Interviewer: The target is an ester cyclase from a Gammaproteobacteria bacterium: MSRQRAEEVMRRYLTEVVGEGKLELIDELAAEDMVDHTQTIPGRAGLVAHVKSFRERNRDVELNVERIIASDDEVVGIWTWRATHSTDMYGVPPLGAKLEVRVASIFRLRDGMVIEYEVISDALTGFRRMGADVEIRPASATRLSRRALGRGA

The starting binder has 70 residues: HTRIIVLIDDERTTVFMEQDGLRGEVAELPFDEPIDVDALSRDEKAFLANRALNRSDDLFDRFREFVRRQ

The two are predicted to dock like this:
Amino acid sequence: MSRQRAEEVMRRYLTEVVGEGKLELIDELAAEDMVDHTQTIPGRAGLVAHVKSFRERNRDVELNVERIIASDDEVVGIWTWRATHSTDMYGVPPLGAKLEVRVASIFRLRDGMVIEYEVISDALTGFRRMGADVEIRPASATRLSRRALGRGA
Amino acid sequence: HTRIIVLIDDERTTVFMEQDGLRGEVAELPFDEPIDVDALSRDEKAFLANRALNRSDDLFDRFREFVRRQ
């Protein structure tokens, strides 16, 4: 019973909220005190800010929902967004390249309302495809000279 | 030319962005408990890097502000 509702909540979120910018629908889909594990702003206001920021960075976005996998109280939406690289995307110069990012969005629900949100995307590949040079540096205490490299004063 | 440096130590993941010789910290994601960074596999390092990079609302705005202030 709740599975159909969970799937519908995810579908509306991805297509209407993220894809079409109907941010007011978040009030109908998510609990006021929900937790978005990717945001520091508490509550559903954090989710609003999350979507608003995404849409501001990624104008003319094409969104494709690949599949939705639901249980009674959890739902995963697997989707892809595409945009032509803009001048302000992470400081990467405009090269005319298509940016394509595959995303897994995860809701937990209570009484048909989102109470928890997590998103996993392949941001590392996305930055590299935009032409950014991405380096991952592990640093133990025995490699203290590397600390000075990474801190702005 | 944009360089992104993801520094993973025992206590946190820190993301730096560098453009035109200007470098700034744009994200920091502390761990709940200290880890042994020397024990991480290549895939585990990539996973931790992606978690820090997924701080999208802070990452974009912080770097844009840093570059504009310079």
């Amino acid at each position: 019973m709740s599975r159909q509702r969970a799937e519908e909540v995810m579908r509306r979120y991805l297509t209407e909220v993220v894809g079409e910018g109907k941010l007011e629908l978040i009030d109908e889909l998510a609990a006021e005190d929900m937790v978005d594990h990717t945001q520091t702003i508490p509550g559903r206001a954090g989710l609003v800010a999350h979507v608003k920021s995404f849409r501001e960075r990624n104008r003319d976005v094409e969104l494709n929902v690949e599949r939705i996998i639901a249980s009674d109280d959890e739902v995963v939406g697997i989707w892809t967004w595409r945009a032509t690289h803009s001048t302000d995307m992470y400081g990467v110069p405009p090269l005319g390249a298509k940016l394509e990012v595959r995303v897994a969005s995860i809701f937990r629900l209570r009484d048909g309302m989102v109470i928890e949100y997590e998103v996993i995307s392949d941001a590392l590949t996305g930055f590299r495809r935009m032409g950014a040079d991405v380096e991952i540096r592990p640093a133990s205490a025995t490699r203290l000279s590397r600390r000075a490299l990474g801190r702005g004063a | 030319h944009t360089r992104i440096i993801v520094l993973i130590d025992d206590e946190r993941t820190t993301v730096f962005m560098e453009q035109d010789g200007l470098r700034g910290e744009v994200a920091e994601l502390p761990f709940d408990e200290p880890i042994d960074v020397d024990a991480l596999s290549r895939d585990e390092k990539a996973f931790l890097a992606n978690r820090a990079l997924n701080r999208s609302d802070d990452l974009f705005d912080r770097f844009r502000e840093f570059v504009r202030r310079q």

Where do they meet?

Designer: The binder's first strand pairs with the target's strand around Asp133 to Arg137. Its helix lies against the target's Ser121 to Phe127 and reaches Tyr90. All structures and binding effects here are computed, not measured. Mutated residues are the binder's, and their contact partners are the target's.

Interviewer: Is the interaction reinforced by asparagine in place of Asp10, isoleucine in place of Arg12, leucine in place of Ala49 and valine in place of Asn54?

Designer: No, it is likely undermined, and no reliable pose emerges. Asn54 hydrogen-bonds to the target's Ser121, which valine's side chain cannot do. Leucine may also crowd Ile136. The start remains the running best.

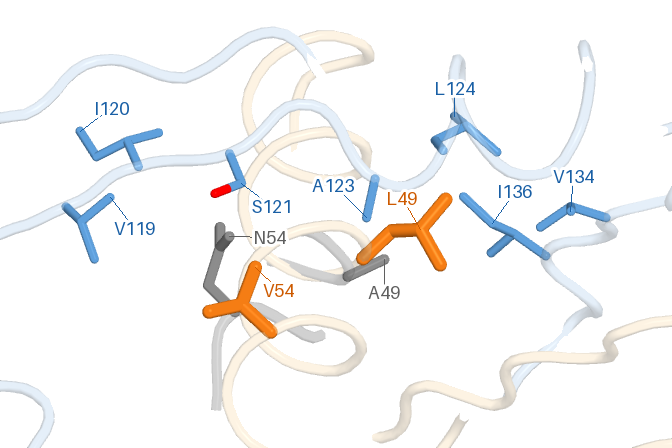
Valine in place of Asn54 and leucine in place of Ala49 near target Ser121 and Ile136, with old side chains gray, new ones orange and the target blue. In every panel, a dashed line is a polar contact in that particular model; the text goes by what most predictions agree on, which may be fewer bonds.

Interviewer: Is a variant worth pursuing with valine in place of Ile8, leucine in place of Arg23, serine in place of Asn50 and tyrosine in place of Arg64?

Designer: No, predicted binding is far worse, with no dependable placement. Asn50 hydrogen-bonds to the target backbone at Ala123 and Leu124, which serine may be too short to reach. Arg64's bond to Asp88 is also at risk.

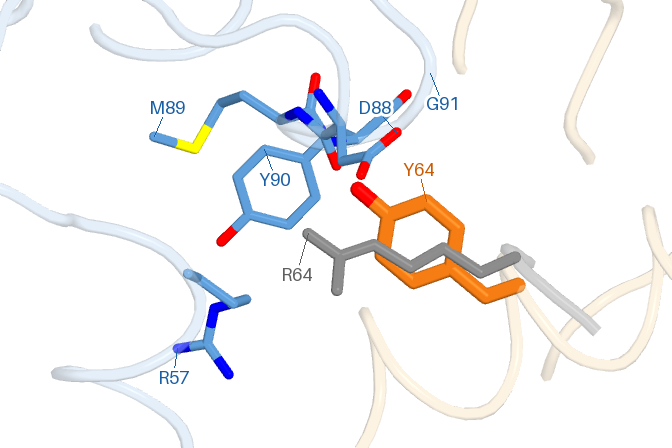
Tyrosine in place of Arg64, overlaid on the earlier pose near target Asp88 and Tyr90.

Interviewer: What happens with phenylalanine in place of Thr2, aspartate in place of Val6, methionine in place of Leu7 and tyrosine in place of Phe60?

Designer: Predicted binding gets much weaker, and the pose is uncertain. Val6 sits in the paired strand against the target's Ile136. Aspartate favors strands poorly and puts charge beside a hydrophobic partner, so it is a plausible culprit.

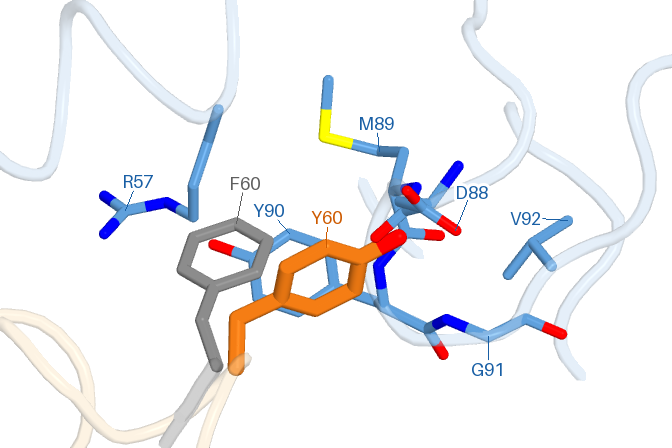
Tyrosine in place of Phe60, overlaid on the earlier pose near target Tyr90.

Interviewer: Could valine in place of Leu7, threonine in place of Asp9, glutamine in place of Asp57 and alanine in place of Asp61 boost binding?

Designer: Yes, a large boost is predicted, making this the running best. The binder's Asp57 only grazes the target, whereas Gln57 packs against Thr38 and forms a backbone hydrogen bond with it. The binder's Arg55 and Asp58 gain contacts with His37 and Gln39, although its Asp38 loses a salt bridge to Arg143. Shedding negative charge may help the helix settle, but no mutation is tested alone.

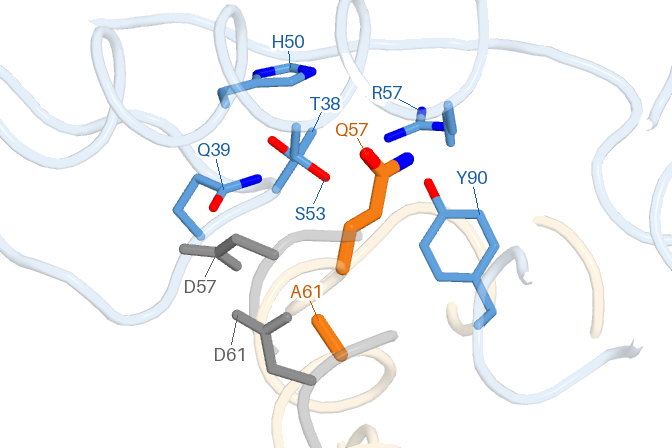
Glutamine in place of Asp57 and alanine in place of Asp61 near target Thr38 and Gln39.

Interviewer: Does binding stay intact with tyrosine in place of Ile5, tryptophan in place of Arg23, leucine in place of Gln57 and isoleucine in place of Phe60?

Designer: No, it is predicted to be badly impaired. Leu57 turns from the target's Thr38 to Tyr90, and the backbone bonds to Thr38 disappear. Tyr5 also trades Arg137 for Glu135 and Leu149. Either change could loosen the fit.

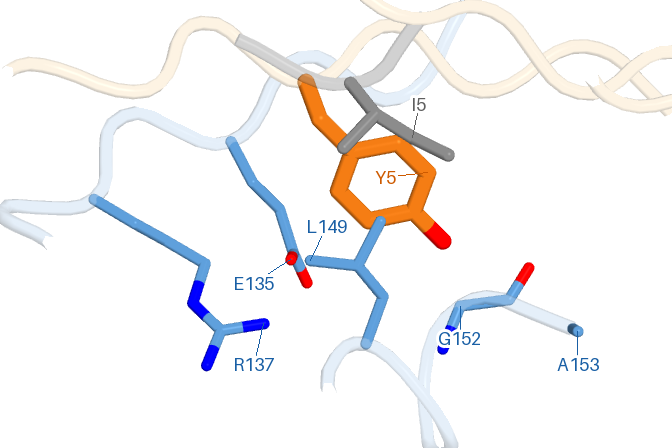
Tyrosine in place of Ile5 near target Glu135, Arg137 and Leu149.

Interviewer: Does recognition improve with valine in place of Ile5, valine in place of Thr9, glutamine in place of Ser56 and tryptophan in place of Asp58?

Designer: No, predicted recognition worsens sharply. Asp58 hydrogen-bonds to the target's Thr40 and Ile41, while tryptophan only packs there. Gln56 leaves Thr38 for Phe127. This loop seems to favor polar bonds over bulk.

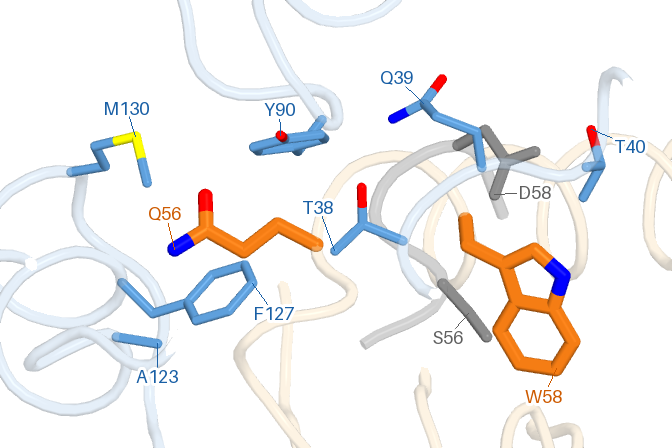
Tryptophan in place of Asp58 and glutamine in place of Ser56 near target Thr38, Thr40 and Phe127.

Interviewer: Is the interaction reinforced by alanine in place of Arg12, arginine in place of Ala27, leucine in place of Phe60 and alanine in place of Arg64?

Designer: Yes, likely reinforced, and this becomes the running best. Leu60 keeps phenylalanine's contacts with the target's Tyr90 and Phe127. Ala64 gives up a salt bridge to Asp88 but packs against Tyr90. Arg27 just brushes His37, and position 12 stays clear. Smaller side chains may fit Tyr90 better, though the credit belongs to the set.

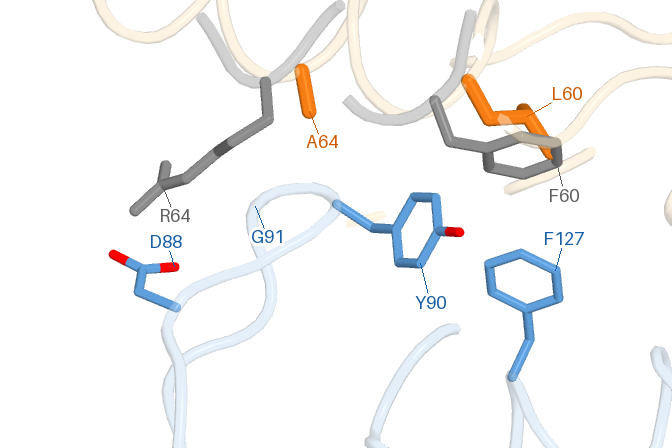
Alanine in place of Arg64 and leucine in place of Phe60 near target Asp88, Tyr90 and Phe127.

Interviewer: Is it worth pursuing glutamine in place of Ile8, tryptophan in place of Ala49, serine in place of Asn54 and serine in place of Arg62?

Designer: No, predicted binding is far worse, without a trustworthy pose. Ile8 and Ala49 both rest on the target's Ile136, where glutamine may be too polar and tryptophan too large. Hydrogen bonds to Ser121 and Thr40 are also at stake.

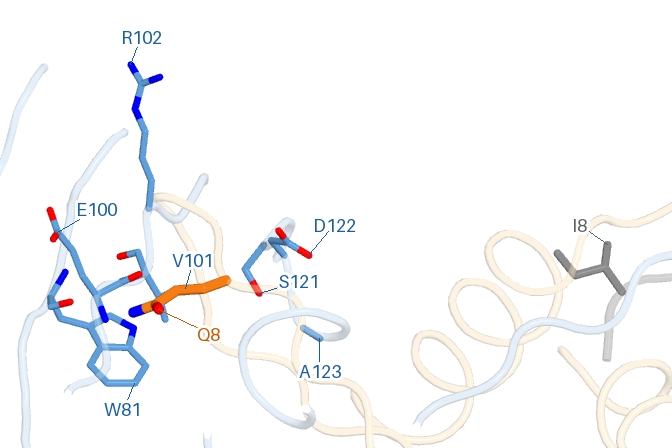
Glutamine in place of Ile8, overlaid on the earlier pose, with target Trp81 and Ser121 to Ala123 drawn.

Interviewer: What happens with leucine in place of Val6, lysine in place of Leu53, leucine in place of Asn54 and glutamate in place of Arg62?

Designer: Predicted binding drops steeply, and no clear pose forms. Leu53 sits on the target's hydrophobic Ala123, Leu124 and Phe127, an awkward spot for lysine's charge. Leucine at 54 cannot copy asparagine's bonds to Ser121.

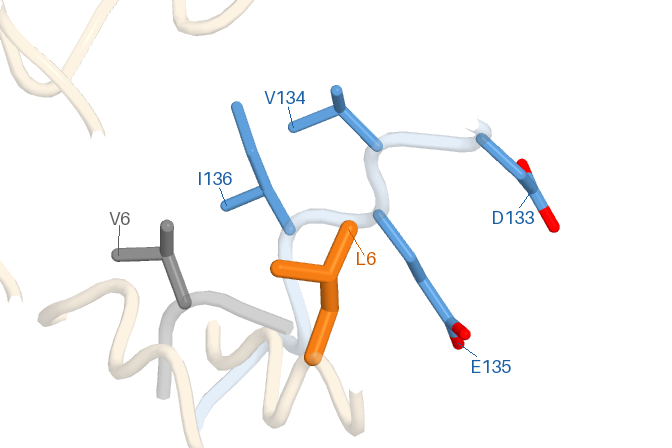
Leucine in place of Val6, overlaid on the earlier pose near target Glu135 and Ile136.

Interviewer: Could phenylalanine in place of His1, methionine in place of Val6, leucine in place of Asn54 and tyrosine in place of Arg55 boost binding?

Designer: No, they likely reduce it greatly, leaving the placement unresolved. Tyrosine lacks the charge for Arg55's salt bridge to the target's Glu118, and Ser121 again loses its polar partner.

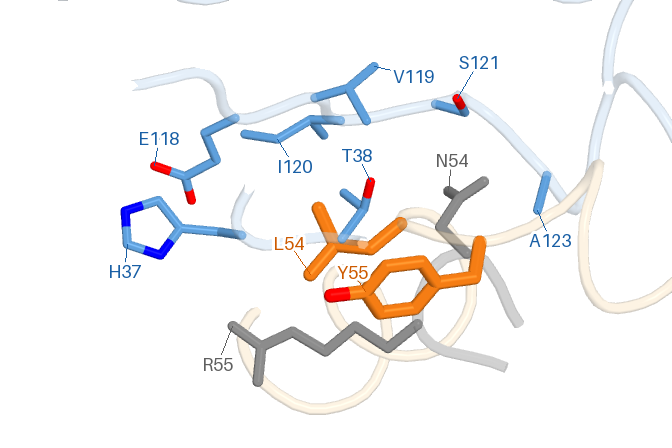
Leucine in place of Asn54 and tyrosine in place of Arg55 near target His37, Glu118 and Ser121.

Interviewer: Do leucine in place of Asp10, aspartate in place of Glu28, glycine in place of Ser56 and proline in place of Leu59 leave binding intact?

Designer: No, severe impairment is predicted, with no settled pose. Glycine and proline may destabilize the helix beside the target's Thr38 and Thr40. Leucine also cannot keep Asp10's salt bridge to Arg143.

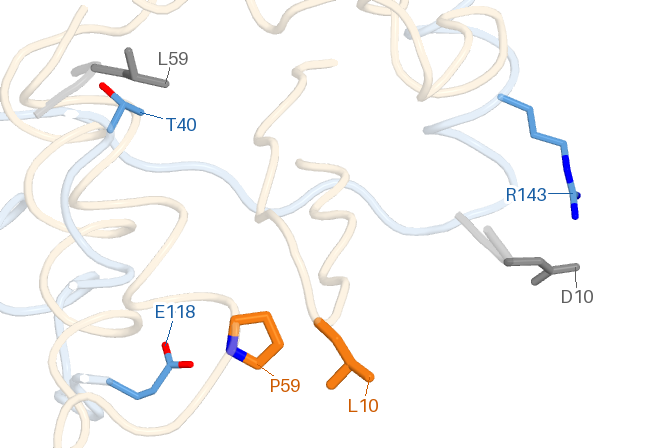
Proline in place of Leu59 and leucine in place of Asp10, overlaid on the earlier pose near target Thr40 and Arg143.

Interviewer: Is recognition improved by aspartate in place of Thr9, valine in place of Leu22, glutamate in place of Arg55 and glutamate in place of Gln57?

Designer: No, predicted recognition is much worse. Glu55 leaves the target's His37 and Glu118 for the target's Arg57, and the binder's Glu57 moves from Thr38 to Trp81. Repulsion from Glu118 may displace the helix.

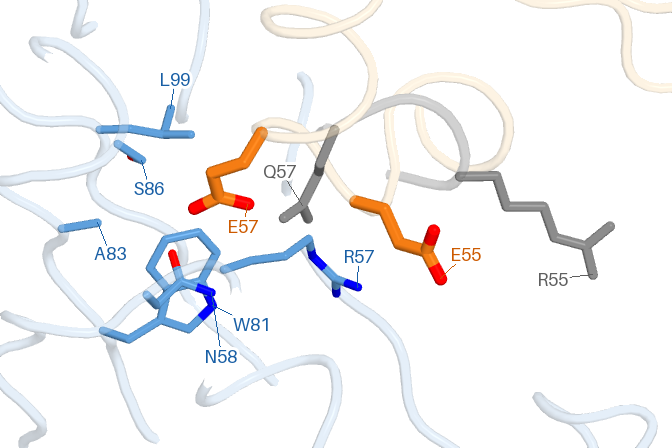
Glutamate in place of both Gln57 and Arg55 near target Arg57 and Trp81, with the old binder overlaid on the new pose.

Interviewer: Is the interaction reinforced by valine in place of Ile5, asparagine in place of Asp10, valine in place of Leu53 and lysine in place of Arg55?

Designer: No, it is likely undermined heavily, and the pose is unreliable. The changes look mild, but valine may underfill Leu53's patch at the target's Phe127, and asparagine removes the charge that pairs with Arg143.

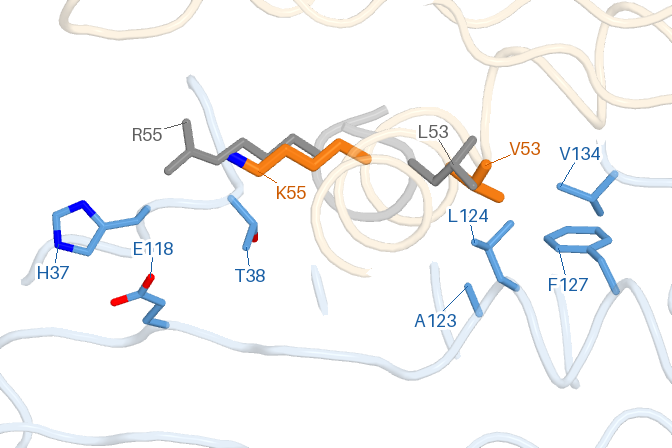
Valine in place of Leu53 and lysine in place of Arg55 near target Glu118, Leu124 and Phe127.

Interviewer: Is a variant worth pursuing with leucine in place of Arg3, leucine in place of Ile4, tryptophan in place of Ile5 and asparagine in place of Leu60?

Designer: No, it is predicted to bind far worse. Leu4 keeps isoleucine's contacts, but Leu3 loses the salt bridge to the target's Asp133. Asn60 gains a hydrogen bond to Tyr90 while leaving Phe127, apparently a poor trade.

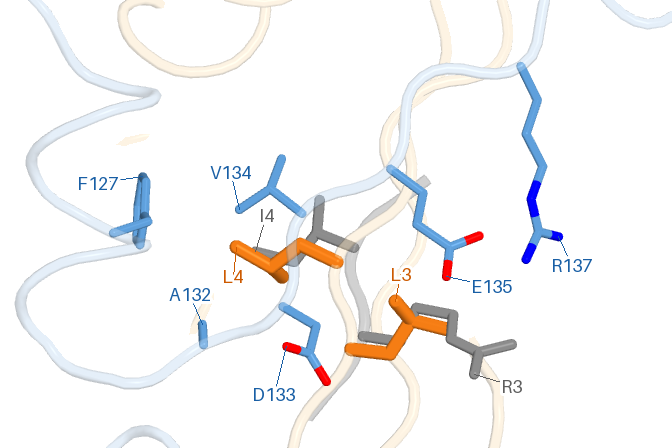
Leucine in place of both Ile4 and Arg3 near target Phe127, Asp133 and Val134.

Interviewer: What happens with leucine in place of Lys45, valine in place of Ala46, glutamate in place of Asn54 and alanine in place of Gln57?

Designer: Predicted binding gets much weaker, and the binder shifts. Glu54 forms a salt bridge with the target's Arg57 but no longer hydrogen-bonds to Ser121. Ala57 leaves Thr38 for Phe127. The new contacts seem not to repay the losses.

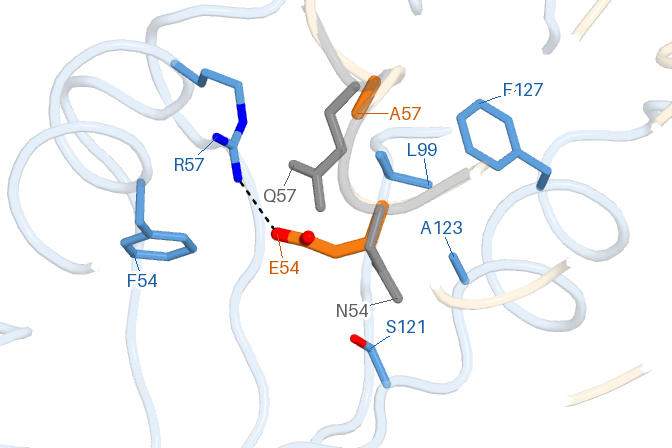
Glutamate in place of Asn54 and alanine in place of Gln57 near target Arg57, Ser121 and Phe127, with the old binder overlaid on the new pose.

Interviewer: Could valine in place of Ile4, serine in place of Gln19, serine in place of Asn50 and lysine in place of Leu53 boost binding?

Designer: No, a large reduction is expected, with no credible pose. Ile4 and Leu53 both cover the target's Phe127. The serines may also fall short of the backbone at Gly91, Ala123 and Leu124.

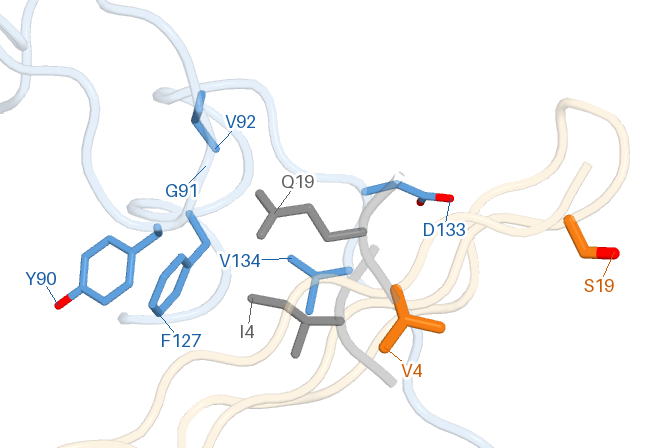
Valine in place of Ile4 and serine in place of Gln19, overlaid on the earlier pose near target Gly91 and Phe127.

Interviewer: Does binding stay intact with valine in place of Ile8, valine in place of Ala46, methionine in place of Ala49 and valine in place of Leu60?

Designer: No, predicted binding suffers greatly. Val8 and Met49 keep the old partners, while Val60 loses the target's Phe127 and the binder's Asn50 stops packing on Leu124. These modest changes don't fully explain the drop.

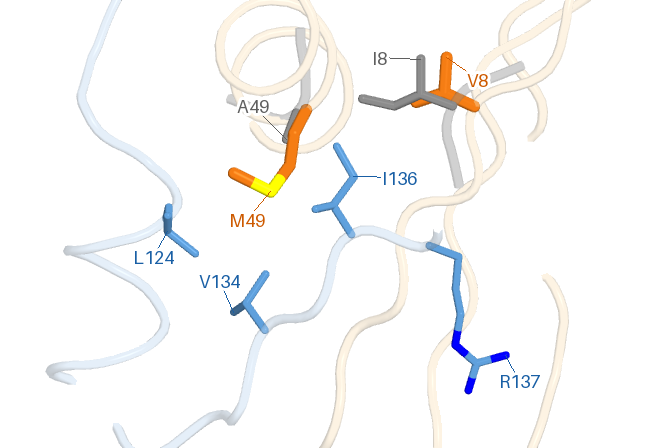
Valine in place of Ile8 and methionine in place of Ala49 near target Leu124 and Ile136.

Interviewer: Does recognition improve with valine in place of Ile4, leucine in place of Ala49, glutamine in place of Leu53 and methionine in place of Arg62?

Designer: No, predicted recognition is far poorer, and the placement is doubtful. Shortening Ile4 and making position 53 polar probably weakens the packing on the target's Phe127. Methionine also gives up Arg62's hydrogen bond to Thr40.

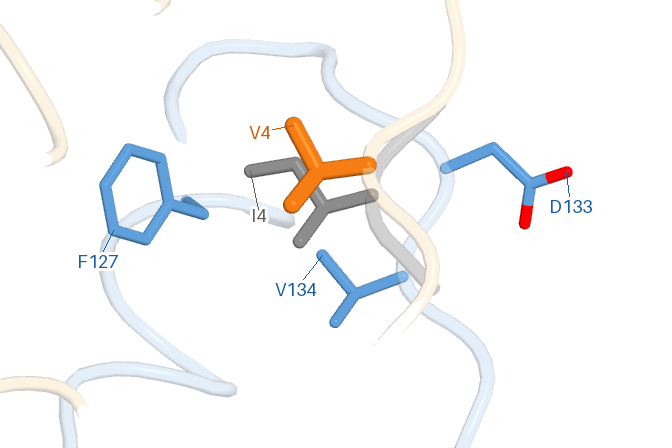
Valine in place of Ile4, overlaid on the earlier pose near target Phe127 and Val134.

Interviewer: Is the interaction reinforced by valine in place of Glu28, proline in place of Gln57, phenylalanine in place of Leu60 and glycine in place of Ala64?

Designer: No, it is likely much undermined, with no firm pose. Proline and glycine may disrupt the helix facing the target's Thr38 and Tyr90, and valine cannot keep Glu28's salt bridge to Arg146. Phenylalanine is a weaker suspect, since earlier designs accommodate it.

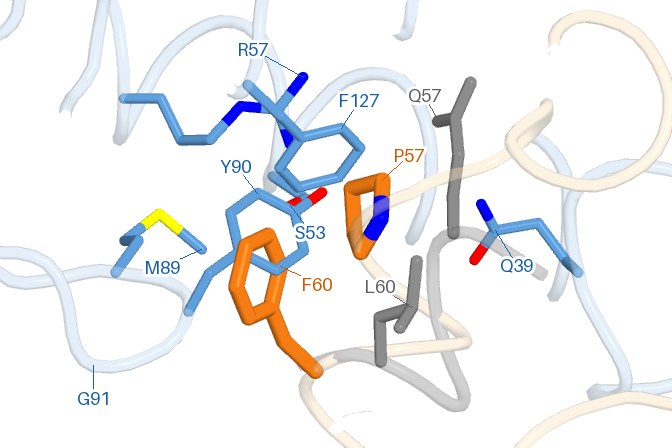
Phenylalanine in place of Leu60 and proline in place of Gln57, overlaid on the earlier pose near target Gln39, Tyr90 and Phe127.

Interviewer: Which design comes out best?

Designer: The one carrying the mutations of rounds four and seven. It is predicted to bind far better than the start, with a confidently modelled interface: HTRIIVVITDEATTVFMEQDGLRGEVRELPFDEPIDVDALSRDEKAFLANRALNRSQDLLARFAEFVRRQ

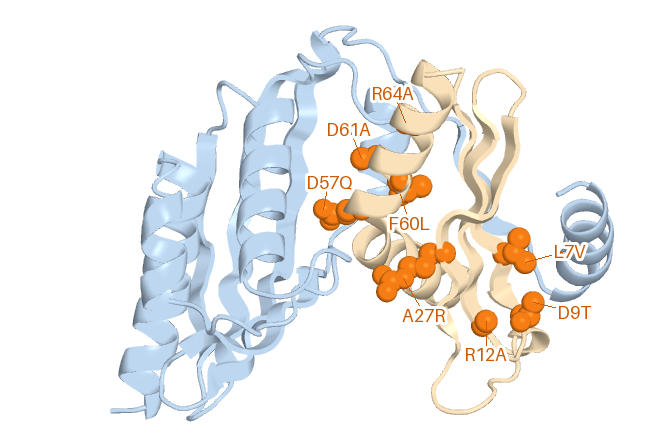
The final complex, with the target pale blue, the binder pale orange and side chains that differ from the start as orange spheres.

Interviewer: So what does this target want?

Designer: The predictions favor a strand paired with the target's Asp133 to Arg137, with branched hydrophobic side chains at binder positions 4 to 8. Binder Ile4, Leu53 and Leu60 cover the target's Phe127, while small alanines at 49 and 64 fit against Ile136 and Tyr90.

They also favor binder Asn50 and Asn54 for hydrogen bonds along the target's Ser121 to Leu124, and binder Gln57, Asp58 and Arg62 against its Thr38 to Thr40. Binder Arg3, Asp10, Glu28 and Arg55 pair with the opposite charges of the target's Asp133, Arg143, Arg146 and Glu118.

They disfavor polar or shorter side chains at 53, bulk at 49, replacing either asparagine, reversing the charge at 55, and proline or glycine in the helix. Because the mutations come in groups, each single-position preference remains an inference.